User: How does a nanobody grip a surface where greasy and aromatic side chains sit among charged ones, so that covering the former risks stripping water from the latter? My target is a glutaredoxin family protein from Bradyrhizobium.

Target sequence: MYASTSSMFRTRPHVGDIVVYGSRWCGITMMVRRHLDRAGVPYHFVDWEAYPEARSQLEWLAGGRIASPTVTIGGQVLVQPSLRELDWALTRAGYR

Starting nanobody: EVQLVESGGGTVQPGGSLRLSCEVSGTGIFILSMGWDRQAPGKQRELVATITDYGKTEYADSVKGRFAISRDKDKNTVYLEMNNLKPEDTAVYYCDVHYIDFRRLRVYRSWGQGTQVTVSS

Structure prediction before any mutation:
């Protein structure tokens, strides 16, 4: 038994979904964003000072403290990753 | 997952105007951008216009100056004002949304069933 192919094609995960959450003015967040930019890795930025609901939801799902930046890669949550941790996570997810 | 309700298509003569709208609803989502693609018979789907959550707009070259995209943040509704319509604008127009689903912490793209715009000479 198979679902309709038309409904499957109308909603799908975006390939290469990386989201950087945090404060636009945080130096560590700027450094992570610059690193992704230089590596040619596409990502979305969510300024959680402009969108506090995003911060609240992420804190709830992470079960505790989060800090700027928090990076998600296909559903994995990295709180304030080092650039080495970020690169390793990108490799495991198939971005490098 | 989101629901998309498109409206405003129809048949007009060249030089006419139409306004498309798309209301986006869903729980636990954050909308990154909204916009419109179109697909004419025998052609590939092409981007028409997008608007981001912070208000930046982008347009296909073929529609610049004639089409205007806007949004109502309170209703999560995107509009496409289409002016000075030409026969080459005839296509199915699809509402096209990129959003974060917080339950999955992933980015999704969704689009509607489409609405037909026909510009007959």
């Amino acid at each position: 038994m198979y679902a309709s192919t038309s409904s499957m094609f109308r909603t799908r995960p975006h390939v290469g979904d990386i989201v950087v959450y945090g404060s636009r003015w945080c130096g560590i967040t700027m450094m992570v964003r610059r690193h992704l930019d230089r590596a040619g890795v596409p990502y979305h930025f969510v300024d959680w000072e402009a969108y506090p609901e995003a911060r609240s939801q992420l804190e709830w799902l992470a079960g505790g403290r989060i800090a700027s930046p928090t990076v998600t890669i296909g559903g994995q949550v990295l709180v304030q990753p080092s650039l080495r941790e970020l690169d390793w996570a990108l490799t495991r997810a198939g971005y490098r | 997952e989101v629901q998309l309700v498109e409206s405003g298509g129809g048949t007009v003569q060249p030089g006419g105007s139409l306004r498309l709208s798309c209301e986006v609803s869903g729980t636990g989502i954050f909308i990154l951008s909204m916009g419109w693609d179109r697909q004419a018979p025998g052609k590939q789907r092409e981007l028409v216009a997008t608007i981001t959550d912070y208000g930046k707009t982008e347009y296909a070259d073929s529609v610049k100056g004639r089409f205007a995209i806007s949004r109502d943040k309170d209703k999560n509704t995107v509009y496409l004002e289409m002016n000075n319509l030409k026969p080459e604008d005839t296509a199915v127009y699809y509402c096209d949304v990129h959003y974060i689903d917080f339950r999955r912490l992933r980015v999704y793209r969704s689009w509607g069933q489409g609405t037909q715009v026909t510009v007959s000479s």

Model: All structures and outcomes here are computed, and none has been tested experimentally. Numbering runs sequentially along each chain, without an antibody scheme. The binder starts with CDR3 lying across the target from R12 to L61, while CDR1 and CDR2 sit near the target's Y51. Each round is compared with the parent sequence, meaning the best design so far.

User: How would I to Q at position 100, with V to L at position 107, change the interaction?

Model: They are predicted to weaken it. In CDR3, I100 rests on the target's V19 and Y21, while V107 touches its H14 and D17 and makes a backbone hydrogen bond with H14. The variant has no reliable pose. Polar glutamine may suit that greasy patch poorly, but either swap could be responsible.

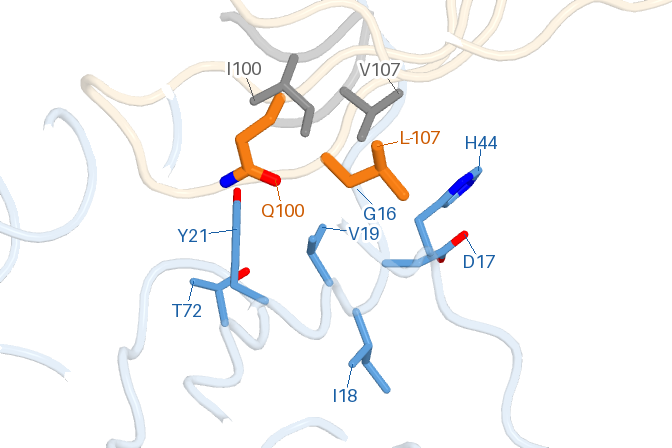
I to Q at position 100 and V to L at position 107, with old side chains gray, new ones orange, and target residues including D17, V19 and Y21 blue. Dashes in these pictures mark polar contacts in a single prediction; the discussion ignores those that don't recur across predictions.

User: Do D to K at position 53 and F to G at position 102 compromise binding?

Model: Yes, severely, in the prediction. The backbone of D53 in CDR2 hydrogen bonds to the target's Y51, and F102 in CDR3 lies against its Y21, A54 and Q57. The variant cannot be placed with confidence. Losing the ring is a plausible cause, though the charge reversal may contribute.

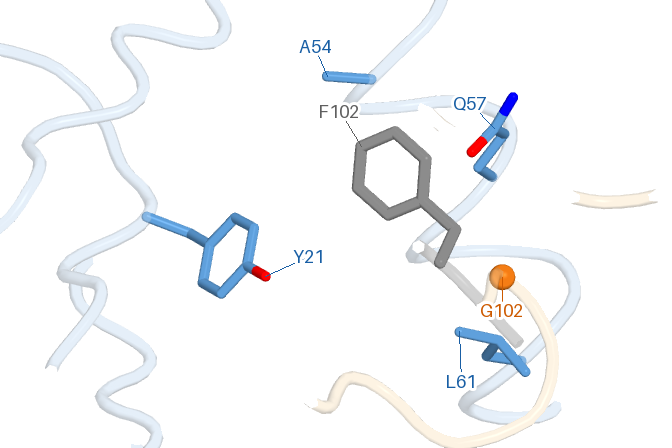
F to G at position 102, by the target's Y21, A54, Q57 and L61.

User: Which binds more tightly, the parent sequence or a variant with L to N at position 32 and Y to Q at position 108?

Model: The parent sequence is expected to. L32 in CDR1 leans on the target's H44, and Y108 covers its R12 and P13. Both swaps trade packing surface for a polar amide, which may be why no dependable pose emerges.

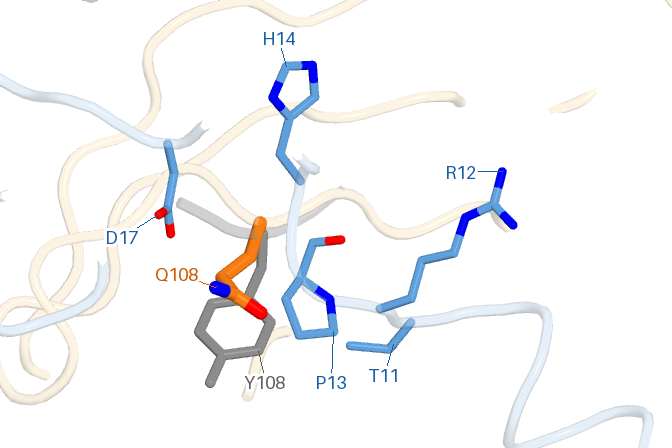
Y to Q at position 108, overlaid on the earlier pose near the target's R12 and P13.

User: R to Q at position 109: good idea or bad?

Model: Neither; predicted binding holds steady. Glutamine removes a positive charge near the target's R12, keeps the backbone hydrogen bond to it, and adds a hydrogen bond to the target's H14. That tidier chemistry brings no clear gain, so R109 stays.

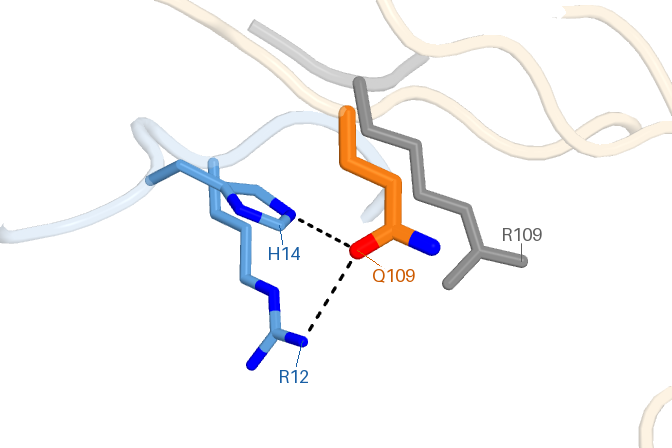
R to Q at position 109, beside the target's R12 and H14.

User: Should R to G at position 106 be avoided?

Model: Yes, modelled binding drops. R106 lies against the target's G74, and with glycine the pose becomes uncertain. Removing the side chain may both cost that contact and loosen CDR3.

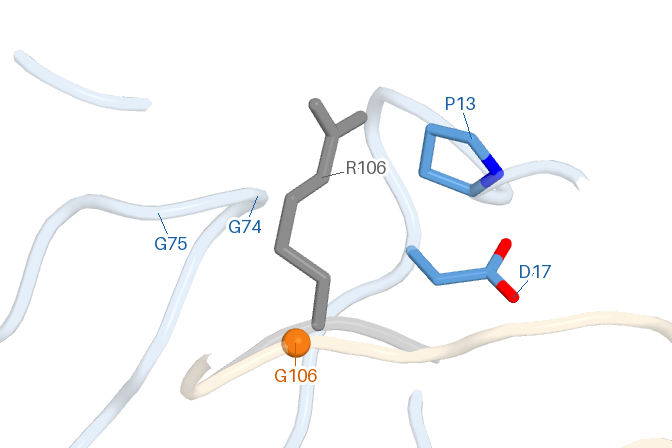
R to G at position 106, near the target's D17, G74 and G75.

User: How does binding shift, if at all, with L to V at position 105 and V to A at position 107?

Model: The prediction shifts downward. L105 reaches the target's helix residues L58 and L61, and its backbone pairs with the target's G75. Both swaps shorten side chains that touch the target, probably leaving gaps, and no convincing pose remains.

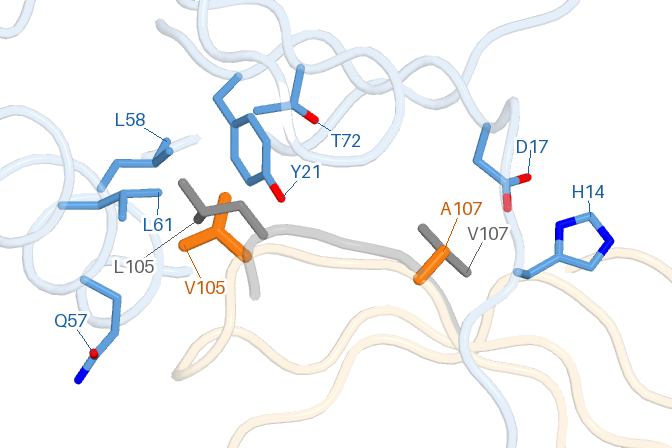
L to V at position 105 and V to A at position 107, with the target's H14, D17, L58 and L61.

User: What would L to T at position 105 do alone?

Model: It is predicted to weaken binding, again without a settled pose. Threonine is shorter and more polar, so it probably cannot replace leucine against the target's L58 and L61. This time position 105 alone accounts for the loss.

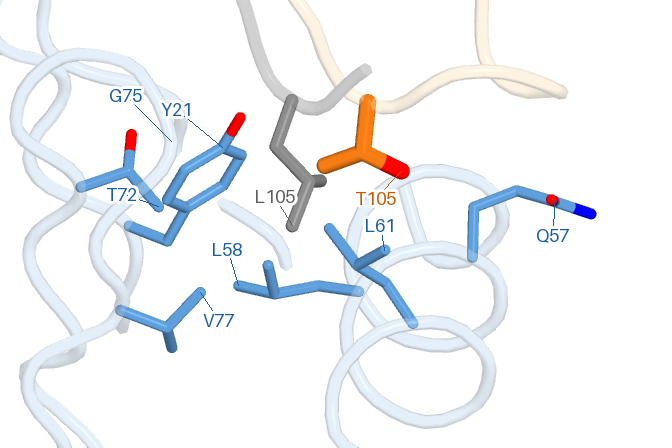
L to T at position 105, facing the target's L58, L61 and G75.

User: Does F to W at position 102 compromise binding?

Model: No, it is a predicted improvement. Tryptophan keeps phenylalanine's contacts with the target's Y21, A54 and Q57 and also reaches L61. The larger ring system seems to cover this patch more fully. W102 joins the parent sequence.

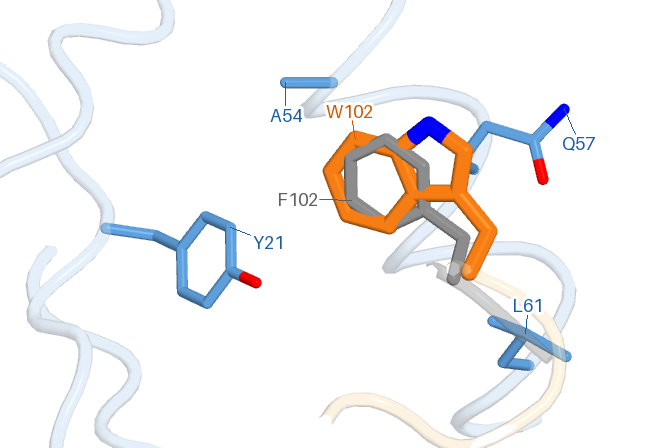
F to W at position 102, among the target's Y21, A54, Q57 and L61.

User: Which binds more tightly, the parent sequence or the variant with S to Q at position 110?

Model: Neither; they look equivalent in the prediction. S110 hydrogen bonds to the target's T11, whereas glutamine finds no lasting partner. The pose moves, losing backbone bonds to the target's R12 and H14 and gaining one to its Y51. Those lost bonds may be replaceable, and S110 stays.

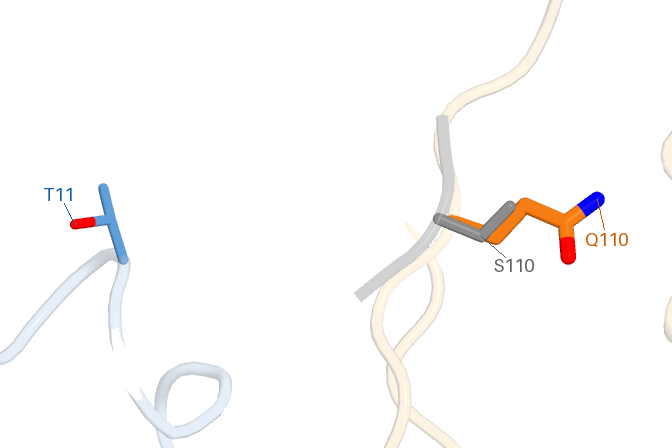
S to Q at position 110, next to the target's T11.

User: D to Y at position 53 with V to L at position 107: good idea or bad?

Model: Bad; computed binding falls sharply. In the parent sequence, D53 touches and hydrogen bonds to the target's Y51, and V107 fits against its D17 and H44. The variant has no trustworthy pose. Both replacements are bulkier, so either might crowd the interface.

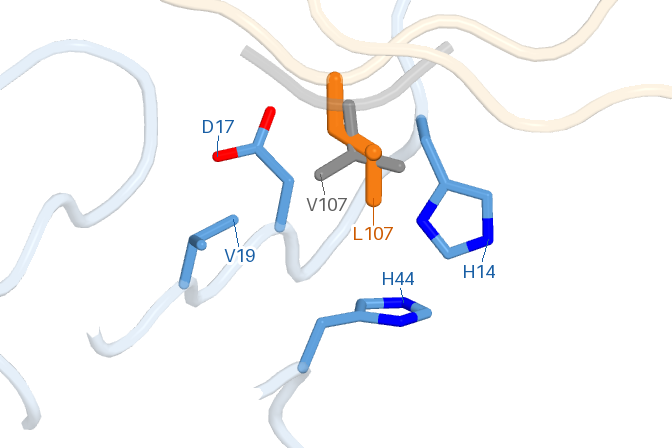
V to L at position 107, near the target's H14, D17, V19 and H44.

User: Should L to N at position 32 with L to S at position 105 be avoided?

Model: Yes, predicted binding drops steeply and the pose is unresolved. These leucines cover the target's H44 and its L58 and L61, respectively. Serine's small polar side chain fits the threonine result at 105, although asparagine's share is unknown.

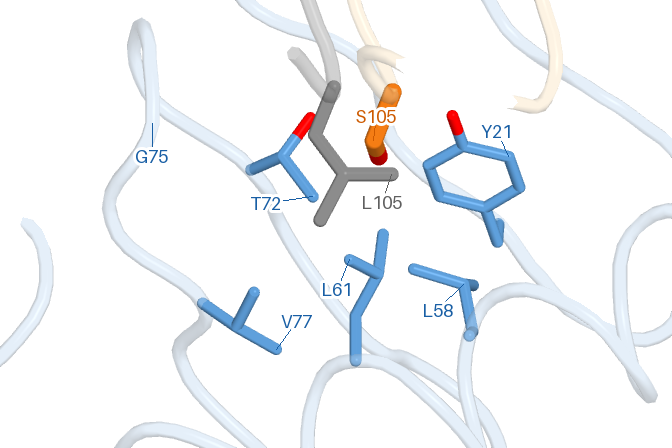
L to S at position 105, opposite the target's L58 and L61.

User: How does binding shift with D to L at position 53 and Y to E at position 54?

Model: It shifts strongly upward in the prediction. Both old CDR2 residues touch the target's Y51. Now L53 gives up a hydrogen bond but covers the target's V46 as well as Y51, while E54 forms salt bridges with its R24 and R33 and rests on F45. The binder's F30 also reaches the target's A54. The pair appears to put a greasy side chain on a greasy patch and an acid beside arginines. Neither swap is isolated, and both carry forward.

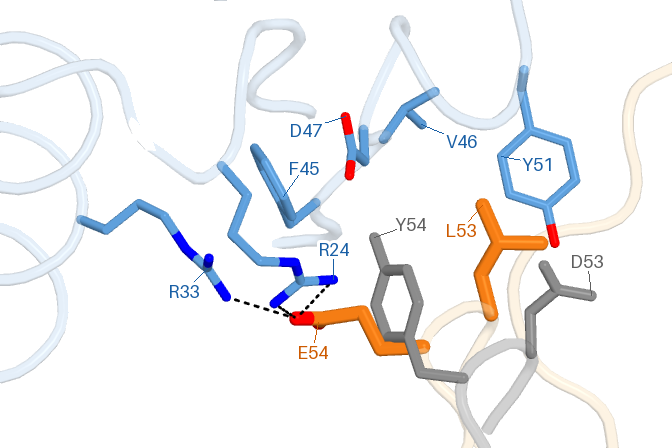
D to L at position 53 and Y to E at position 54, with the target's R24, R33, F45, V46 and Y51.

User: How would L to F at position 32 and R to I at position 106 change the interaction?

Model: They are expected to weaken it greatly. F32 still meets the target's H44 and I106 still meets its G74, but the salt bridge that R106 makes with the target's D17 in this parent sequence is gone. The binder's E54 also loses the target's R33, and I100 leaves V19 and Y21. The missing charge may matter, as may a ring disturbing the fit.

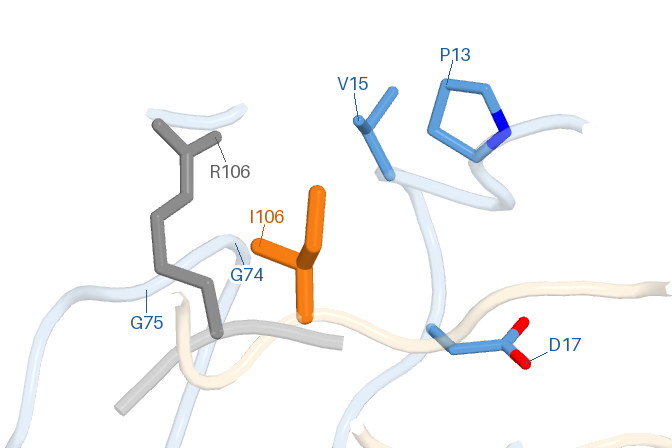
R to I at position 106, by the target's D17 and G74.

User: Do L to F at position 53 and W to Q at position 102 compromise binding?

Model: Yes, heavily, according to the prediction, which offers no firm pose. L53 covers the target's V46 and Y51, and W102 spans its Y21, A54, Q57 and L61. Glutamine, like glycine earlier, removes the aromatic surface at 102, though both trials also change position 53.

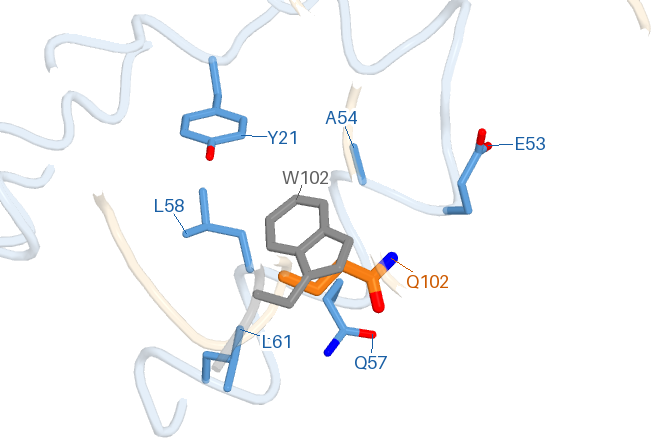
W to Q at position 102, overlaid on the earlier pose by the target's Y21, A54, Q57 and L61.

User: Which binds more tightly, the parent sequence or a variant with L to F at position 105 and V to I at position 107?

Model: The parent sequence does, as modelled. F105 still touches the target's L58 and L61 but loses the backbone bond to G75, and the binder's W102 slips off L61. I107 adds contacts with the target's H14 and V19, yet these do not compensate. The new ring may crowd the tryptophan.

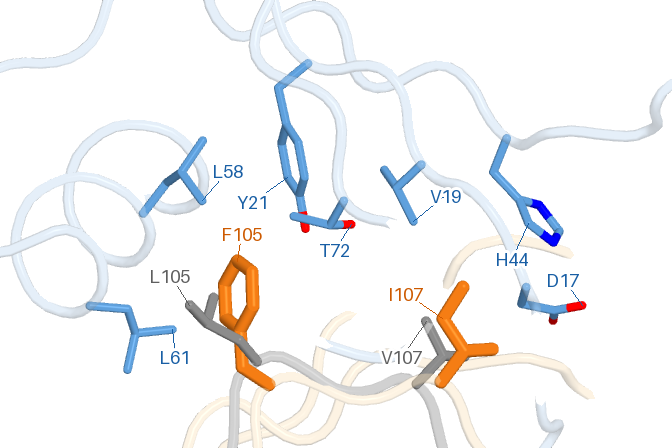
L to F at position 105 and V to I at position 107, with the target's V19, H44, L58 and L61.

User: L to Y at position 53 with R to H at position 104: good idea or bad?

Model: Bad; predicted affinity falls. Y53 gains hydrogen bonds to the target's F45 and D47 backbone but gives up leucine's contact with V46. The binder's E54 loses the target's R33, and its F30 and H98 lose contacts too. Either residue at 104 only grazes the target's G75, so tyrosine's bulk is the likelier cause.

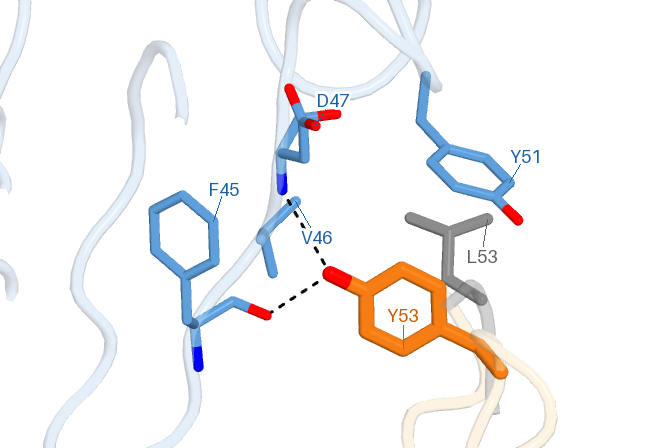
L to Y at position 53, near the target's F45, V46, D47 and Y51.

User: Should I to V at position 100 with R to T at position 104 be avoided?

Model: No, the pair boosts predicted binding, and both swaps carry forward. V100 only brushes the target's V19 and Y21, where isoleucine sits snugly, and T104 skims its G75 as arginine does. The pose moves, and the binder's L105 loses its backbone bond to G75. These contacts do not explain the gain.

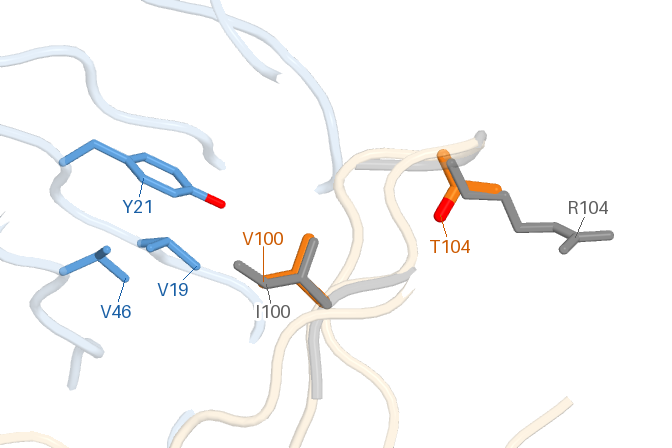
I to V at position 100 and R to T at position 104, with the target's V19, Y21 and V46.

User: How does binding shift with Y to I at position 99?

Model: It is not expected to shift. Neither side chain holds a steady contact with the target. The binder's L105 picks up the target's T72 and G75 without clear benefit, so Y99 stays.

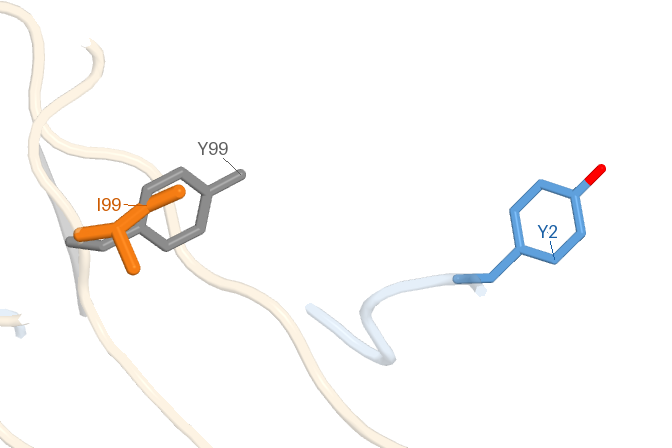
Y to I at position 99, shown with the target's Y2.

User: How would V to L at position 107 alone change the interaction?

Model: It is predicted to weaken it greatly. Leucine keeps valine's contacts with the target's D17 and H44, including the backbone bond to D17. However, the pose moves, and the binder's E54 loses the target's R33 and F45. The longer side chain may push the binder out of position, so it could also contribute to the earlier losses that include it.

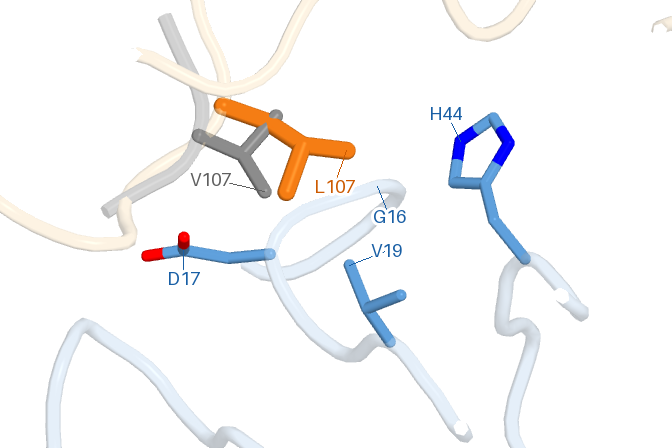
V to L at position 107, against the target's D17, V19 and H44.

User: Which design comes out best overall?

Model: The one carrying L53, E54, V100, W102 and T104. It has a confidently modelled interface and is predicted to bind far better than the start.

Final sequence: EVQLVESGGGTVQPGGSLRLSCEVSGTGIFILSMGWDRQAPGKQRELVATITLEGKTEYADSVKGRFAISRDKDKNTVYLEMNNLKPEDTAVYYCDVHYVDWRTLRVYRSWGQGTQVTVSS

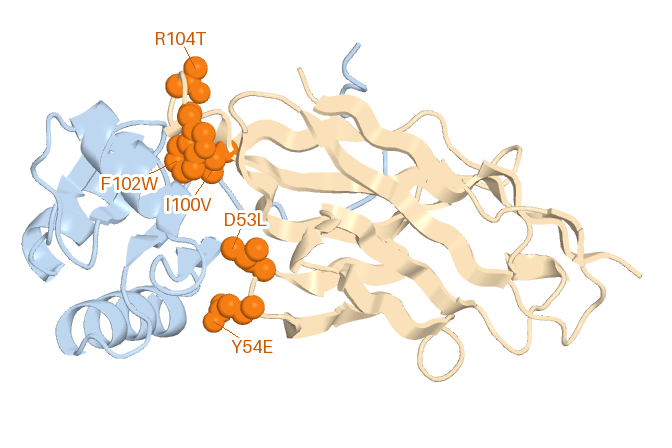
The whole final complex, with the target pale blue, the binder pale orange, and side chains that differ from the start as orange spheres.

User: What does this target want from a binder?

Model: The predictions favor a large aromatic at binder position 102, tryptophan over phenylalanine, with leucine at 105, together covering the target's Y21 and the helix from A54 to L61. In CDR2 they favor leucine at 53 against the target's V46 and Y51, paired with glutamate at 54 facing its R24 and R33.

They also favor keeping R106 opposite the target's D17, a compact valine at 107, and L32 on the target's H44, though position 32 never changes alone. The binder's D37 and D96 form salt bridges with the target's R12, but their importance is untested. V100 and T104 help as a pair for unclear reasons, while positions 99, 109 and 110 tolerate the swaps tried.

The clearest things to avoid are threonine at 105, glycine at 106 and leucine at 107. Combined swaps also argue against rings at 53 and against small or polar residues at 102. Throughout, the predictions favor side chains that match their patch in size and charge without displacing neighboring contacts.